The starting design is a helical minibinder of 79 residues, set against a TetR/AcrR family transcriptional regulator. All structures here are computed, and every change in binding is a prediction rather than a measurement.

Target sequence: MARYGSEHKEATRRRIVETAGRRLKRDGIDGSGIATLMADAGLTNGAFYAHFESKDDLVATVVGDQLGRQASEFSELPGGRAGLEILVGEYLSPAHRDHPDVGCPSAALLDEVGRCTEATKKAYTAGTKAILDEICTRLAPEDPESARGAALALFTMLVGSMQLARAVSDKELSDAVLEEGIRSAEALIRARTKQK

Starting design: GEAEKIRHQEIYQMSKVRRVIRLVKDQDIRDVDDKLFRYMDIQIARLPQFTTQESKDDLAEFIAFVAQVRREKAEADRQ

The two are predicted to dock like this:
């Protein structure tokens, strides 16, 4: 009985976190109230406090979950330059630009996260470090630490390009931002890698 | 809603698949290694979660593509 209830509660919590991740990335943190987040999970507003202490608690959990999933996806990429080229093309794509709800948490939430609680910033920091490690090992397999600066430059270029491409209303300018972002990222990768 | 979410996931995932196809086509077949094949297999396993006919057709094309690349790699390795 107690074990069944605990497993059901944990499954429900996971559903809340997953649906909240999509809503937050689409509408932002301030644009997503507890009632809406719970309705997305098929739950009443009253059920919220059985799972989370506050909206801030949910946000920290979602940020950690989203970046953890992204780091896991990056870990699936091929090694070296090939993996980074796949990453750049997937990231700076119109499909990613036009569907933030299923995309990168950094591109969707970065500005708001900077104004969040310390717990949320810690979750973001840990997730970002994991992502940077995946980039580092692909830029410099023999000495990943030597590539930290290039990895920072690459990641900020990807996020900044996506944010800019989403923000402009001019379709041609938006497409150009993505195209120039890919060219710039690939040049950085070539300058830092010696293979393929 | 829910249908929109599913459609967005399918669009984004298929965009990734098309990118991988382009990358593989631009390479010498001898440079396609086991890690790249594993990555393609992961993408195939991930895609059956989608239900639209468009995505099913695209998945079938990707599966056929991966099978073709495997045959070409095997032939190249024998030479």
């Amino acid at each position: 009985m107690a074990r069944y209830g605990s497993e059901h509660k944990e499954a429900t919590r996971r559903r809340i976190v997953e649906t909240a991740g999509r809503r937050l990335k689409r509408d932002g943190i301030d644009g997503s109230g507890i009632a809406t987040l719970m309705a997305d999970a098929g739950l009443t507003n009253g059920a919220f406090y059985a799972h989370f202490e506050s909206k801030d608690d949910l946000v920290a959990t979602v940020v950690g979950d989203q970046l953890g999933r992204q780091a896991s996806e990056f870990s699936e990429l091929p090694g070296g330059r090939a993996g980074l080229e796949i990453l750049v093309g997937e990231y700076l794509s119109p499909a990613h630009r036009d569907h933030p709800d299923v995309g990168c948490p950094s591109a969707a939430l970065l500005d708001e996260v900077g104004r969040c609680t310390e717990a949320t910033k810690k979750a973001y920091t840990a997730g970002t470090k994991a992502i940077l490690d995946e980039i580092c090992t692909r830029l410099a397999p023999e000495d990943p630490e030597s590539a930290r600066g290039a990895a920072l430059a690459l990641f900020t270029m990807l996020v900044g390009s996506m944010q800019l491409a989403r923000a402009v209303s001019d379709k041609e300018l938006s497409d150009a931002v993505l195209e120039e972002g890919i060219r710039s990222a690939e040049a950085l990768i070539r300058a830092r890698t010696k293979q393929k | 809603g829910e249908a929109e979410k599913i459609r967005h996931q399918e669009i984004y995932q298929m965009s990734k698949v098309r990118r991988v196809i382009r990358l593989v086509k631009d390479q010498d077949i001898r440079d396609v290694d086991d890690k790249l094949f594993r990555y393609m297999d992961i993408q195939i396993a991930r895609l059956p979660q989608f239900t639209t006919q468009e995505s099913k057709d695209d998945l079938a094309e990707f599966i056929a593509f991966v099978a073709q690349v495997r045959r070409e790699k095997a032939e190249a390795d024998r030479q």

Two binder helices meet a largely helical target surface. Helix 1 runs from the target's Arg22, past His99, Asp101 and Val102, to Glu90, Gly89 and Ile86. From helix 2, Tyr39 lies against the target's Glu76, Leu77, Pro78 and Ile86 and hydrogen-bonds to Glu90, while the binder's Arg46 forms a salt bridge with Glu76. Each mutant is made from, and compared with, the best design so far, called the incumbent.

## Mutant 1: I11V/V20A

In the I11V/V20A variant, predicted binding is weaker than in the starting design. Val11 still touches the target's His99, as Ile11 does, but Ala20 gives up the glancing contact of Val20 with the target's Ile86 and Glu90. Both substitutions trim nonpolar surface, so either could be responsible. Neither is kept.

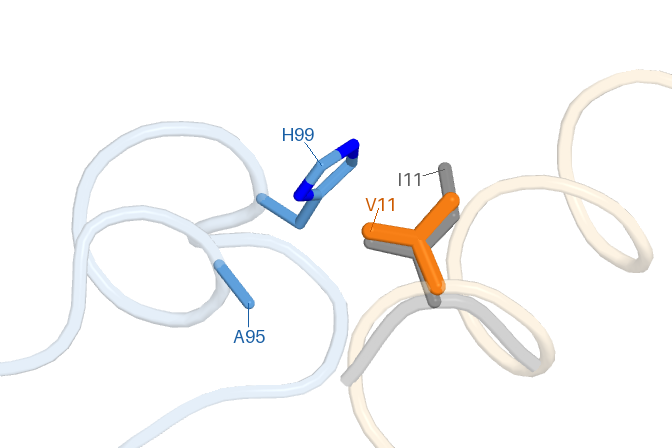
I11V is shown with the old side chain in gray, the new one in orange and the target's Ala95 and His99 in blue. In every panel, a dashed line is a polar contact in that particular model; the text follows the consensus of the predictions, so the two can differ.

## Mutant 2: H8L/D33H

H8L/D33H seems to hurt modelled binding severely and is discarded. His8 normally nestles against the target's His99, Asp101 and Val102 and hydrogen-bonds to Asp101, whereas Asp33, in a binder loop, has no lasting target contact. Leucine cannot make that hydrogen bond, which casts suspicion on H8L, but the substitutions come together and the mutant cannot be placed reliably on the target.

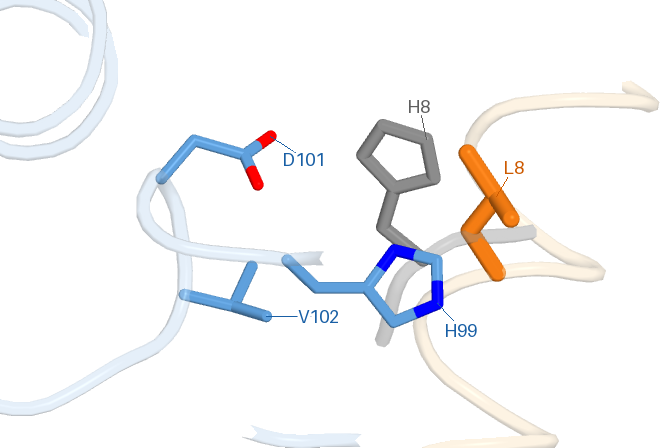
H8L is shown with the target's His99, Asp101 and Val102.

## Mutant 3: H8Y

Mutant H8Y has greatly diminished predicted binding and is also discarded. Again no trustworthy binding geometry emerges, and this time position 8 alone has changed. Tyrosine is aromatic and can donate a hydrogen bond, but it is longer than histidine. The site probably needs a compact ring with a donor at the proper distance from the target's Asp101.

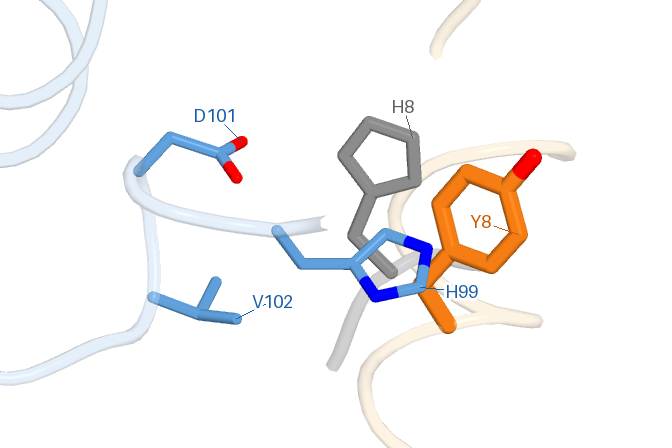
H8Y is shown with the target's His99, Asp101 and Val102.

## Mutant 4: Q9Y

The change Q9Y leaves the binder's computed hold neither appreciably tighter nor looser. Gln9 rests on the target's Val102, which the tyrosine only grazes. The larger side chain apparently finds no extra surface to cover, and Gln9 stays.

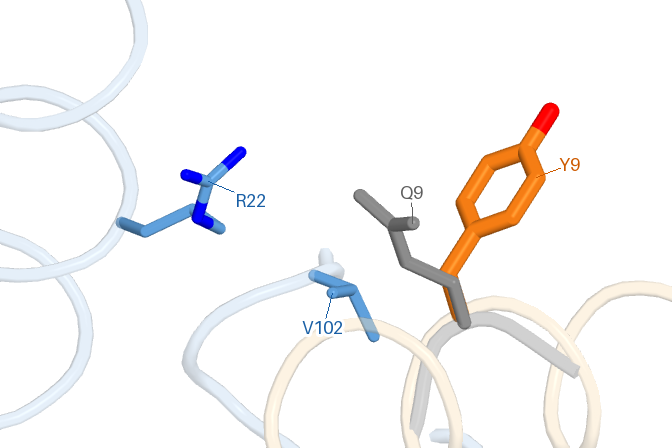
Q9Y is shown with the target's Arg22 and Val102.

## Mutant 5: I11E

Following I11E, the target is expected to be bound worse than by the incumbent. Glu11 keeps the isoleucine's contact with the target's His99 and adds a hydrogen bond to it, as does the binder's His8. These gains do not explain the decline, although stripping water from a carboxylate may cost more than the bonds repay. Ile11 stays.

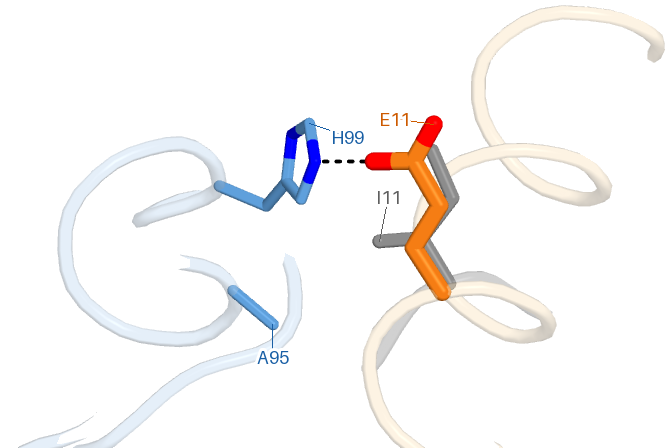
I11E is shown with the target's Ala95 and His99.

## Mutant 6: K16I/D33T

In the K16I/D33T variant, the modelled association is weaker than in the incumbent. Ile16 still meets the target's Glu90, adding a hydrogen bond involving the backbone, but loses the lysine's salt bridge to Glu73. The binder's Tyr12 also leaves the target's Ala95, and position 33 still has no steady contact. The lost charge pair is a plausible cause, though it is not isolated. Both substitutions are dropped.

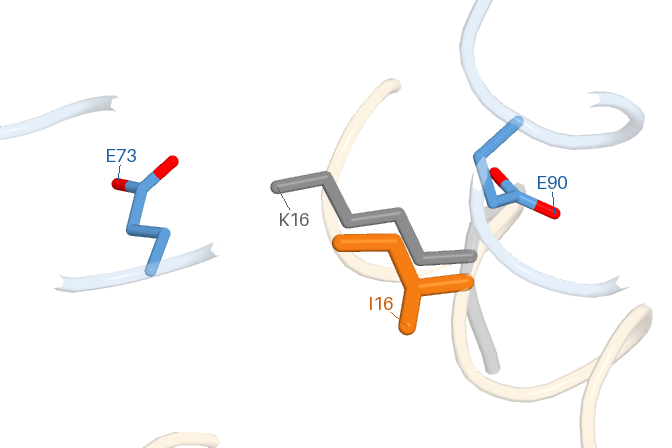
K16I is shown with the target's Glu73 and Glu90.

## Mutant 7: K5Y

K5Y seems to help predicted binding greatly, and the mutant becomes the incumbent. Lys5 holds a positive charge against the target's positive Arg22. Tyr5 keeps that contact and spreads onto the target's Asp101 and Val102. Elsewhere, the binder's Glu2 gains a salt bridge to Arg22, and its Tyr12 gains a hydrogen bond to the target backbone at Glu90. Relief of repulsion and broader packing probably both contribute in this background.

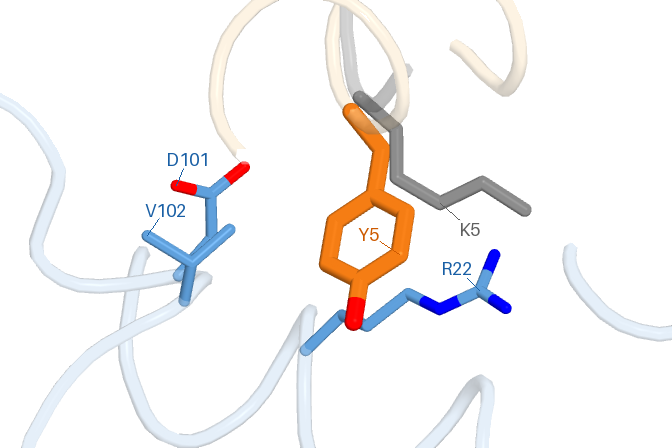
K5Y is shown with the target's Arg22, Asp101 and Val102.

## Mutant 8: Y5D

Mutant Y5D shows sharply diminished computed binding, so Tyr5 stays. Asp5 forms salt bridges with the target's Arg22 and Arg26, but surrenders the ring's packing against Asp101 and Val102 and brings its negative charge near Asp101. The binder's Tyr12 also loses its new hydrogen bond. In this design, at least, the salt bridges appear not to cover those losses.

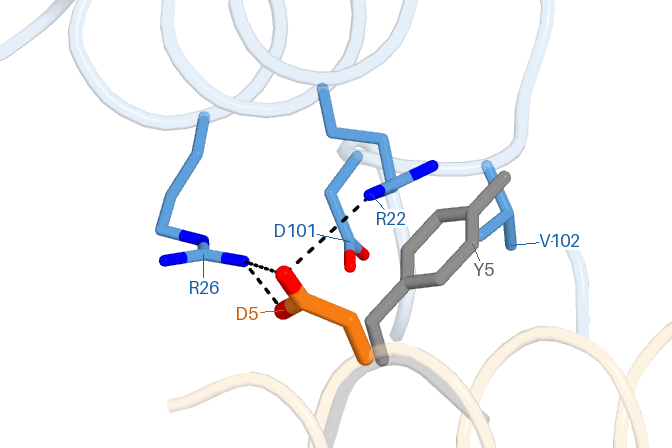
Y5D is shown with the target's Arg22, Arg26, Asp101 and Val102.

## Mutant 9: E2D

The change E2D has little effect on the binder's predicted hold. Aspartate is one methylene shorter than glutamate, yet it preserves the salt bridge to the target's Arg22, perhaps because the flexible arginine takes up the difference. Glu2 is retained.

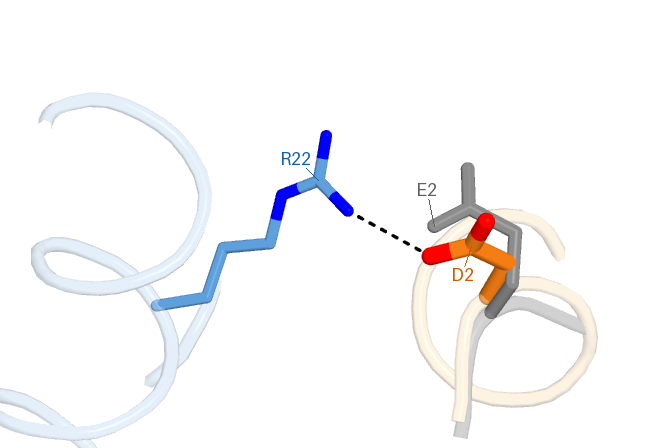
E2D is shown with the target's Arg22.

## Mutant 10: L23W

Following L23W, the target is predicted to be bound better than by the incumbent. Leu23 reaches only the target's Ile86, whereas Trp23 also covers Ala82 and Glu85 and hydrogen-bonds to Glu85. An indole combines a broad nonpolar face with an NH donor, which likely suits this partly nonpolar, partly acidic patch. The binder's Arg19 and Tyr39 also settle against the target's Glu90, while its Ile42 leaves Glu76. L23W is carried forward.

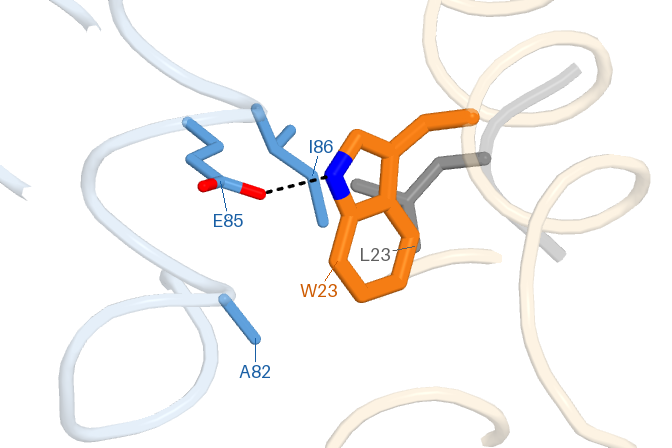
L23W is shown with the target's Ala82, Glu85 and Ile86.

## Mutant 11: Y5F/I11L

In the Y5F/I11L variant, computed binding is about as strong as in the incumbent, which stands. Phe5 covers the target's Arg22, Asp101 and Val102 as tyrosine does, and Leu11 takes the isoleucine's place against the target's His99. Unless opposing effects cancel, neither the hydroxyl at position 5 nor the exact branching at position 11 matters much.

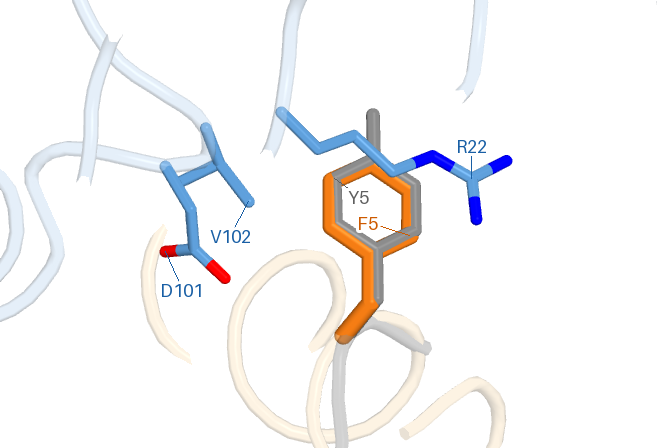
Y5F is shown with the target's Arg22, Asp101 and Val102.

## Mutant 12: K35R/D58L

K35R/D58L seems to help modelled binding, and both substitutions are kept. Lys35 only brushes the target's loop at Pro78 and Gly79. Arg35 lies against Pro78 and hydrogen-bonds to the backbone of Leu77, despite approaching the target's like-charged Arg138. The binder's Ile42 returns to the target's Glu76, while the recently gained packing against Glu90 recedes. Position 58, on binder helix 3, has no stable target contact before or after. A better grip on the loop is the visible explanation, but an indirect effect of Leu58 cannot be excluded.

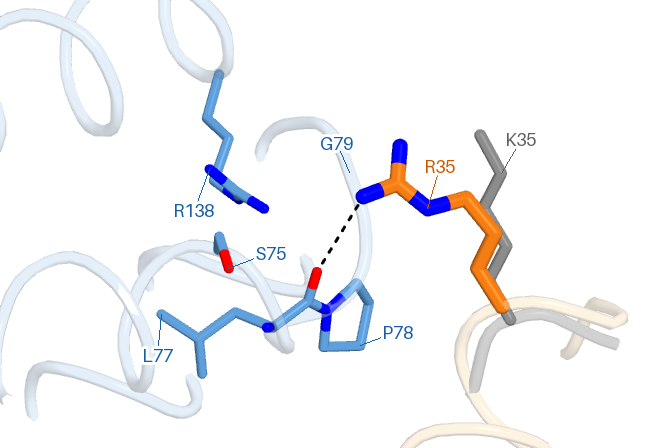
K35R is shown with the target's Leu77, Pro78, Gly79 and Arg138.

## Mutant 13: R19F/P48A

Mutant R19F/P48A has enhanced predicted binding and becomes the incumbent. Arg19 touches the target's Gly89 and hydrogen-bonds to its backbone. Phe19 forfeits that bond but lies across both Gly89 and Ile86. Glycine leaves an open spot on a helix, which a flat ring may fill well. Position 48 makes no persistent target contact in either form, but removing a proline could stabilize binder helix 2, so the credit cannot be assigned.

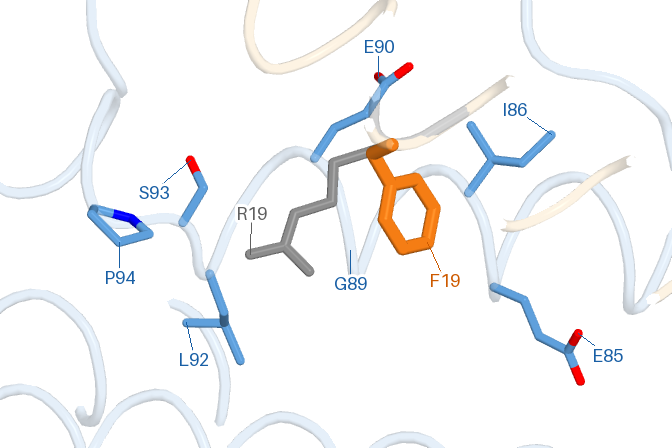
R19F is shown with target residues including Ile86, Gly89 and Glu90.

## Mutant 14: E2W

The change E2W makes the expected hold on the target neither clearly tighter nor looser. Glu2, which now pairs with the target's Arg15 and Arg22, gives way to a tryptophan resting on the target's Glu18 and Thr19. Charge pairing appears to be traded for packing of similar worth, and Glu2 stays.

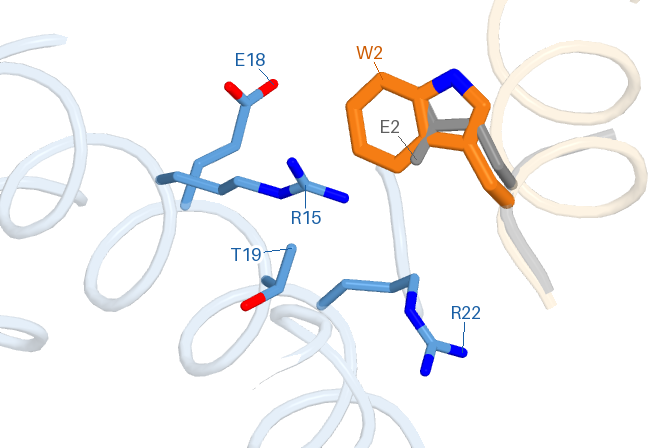
E2W is shown with the target's Arg15, Glu18, Thr19 and Arg22.

## Mutant 15: Y5D/R35Q

Following Y5D/R35Q, the target is predicted to be bound about as well as by the incumbent, which stands. Asp5 loses the ring's packing against the target's Asp101 and Val102, sits near the like charge of Asp101, and pairs with Arg22, which the binder's Glu2 releases. Gln35 stays against the target's Pro78, moves the backbone hydrogen bond from Leu77 to Gly79, and removes the positive charge near Arg138.

Y5D alone is very costly in mutant 8, and the contacts do not settle why this result differs. Gln35 may compensate, or the substitutions adopted since may make position 5 less critical.

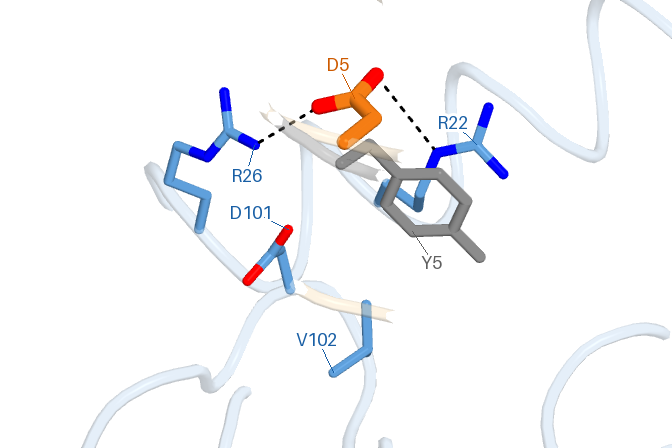
Y5D is shown with the target's Arg22, Arg26, Asp101 and Val102.

## The resulting design

The best design overall is mutant 13, which carries K5Y/R19F/L23W/K35R/P48A/D58L. Its interface is modelled with confidence, and its predicted binding is far better than that of the start.

Final sequence: GEAEYIRHQEIYQMSKVRFVIRWVKDQDIRDVDDRLFRYMDIQIARLAQFTTQESKDLLAEFIAFVAQVRREKAEADRQ

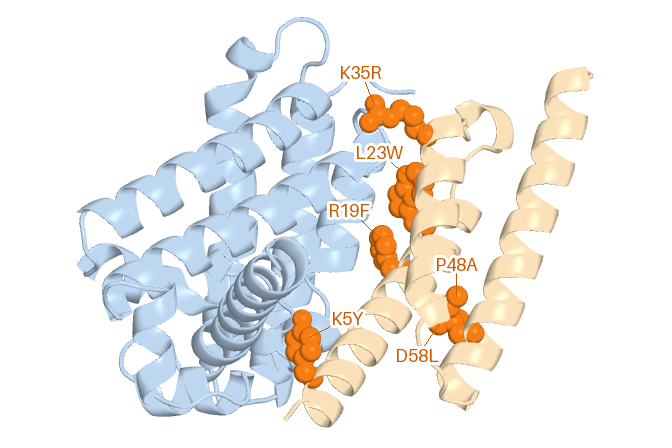
The final complex is shown with the target in pale blue, the binder in pale orange and the side chains that differ from the start as orange spheres.

The predictions favor a helix 1 that presents a row of rings to this target. His8 belongs beside the target's Asp101, and both mutants that replace it fare very poorly. Position 5 suits tyrosine or phenylalanine over the target's Arg22, Asp101 and Val102, and position 23 suits tryptophan against Ala82, Glu85 and Ile86. Phe19 over the target's Gly89 is favored in company with the binder's Ala48. Between these rings, isoleucine or leucine at 11 and lysine at 16 are worth keeping, while positions 2 and 9 tolerate the changes tried.

On helix 2, the predictions favor a residue at 35 that can hydrogen-bond to the target's loop backbone, as arginine does in the design that also brings Leu58. The binder's Tyr39 and Arg46, like Tyr12 on helix 1, engage the target in both starting and final designs, though none is varied. The things to avoid are a positive charge facing the target's Arg22, glutamate at binder position 11, and shrinking positions 11 and 20 together. Aspartate at position 5 is a risk whose predicted cost depends on the rest of the binder.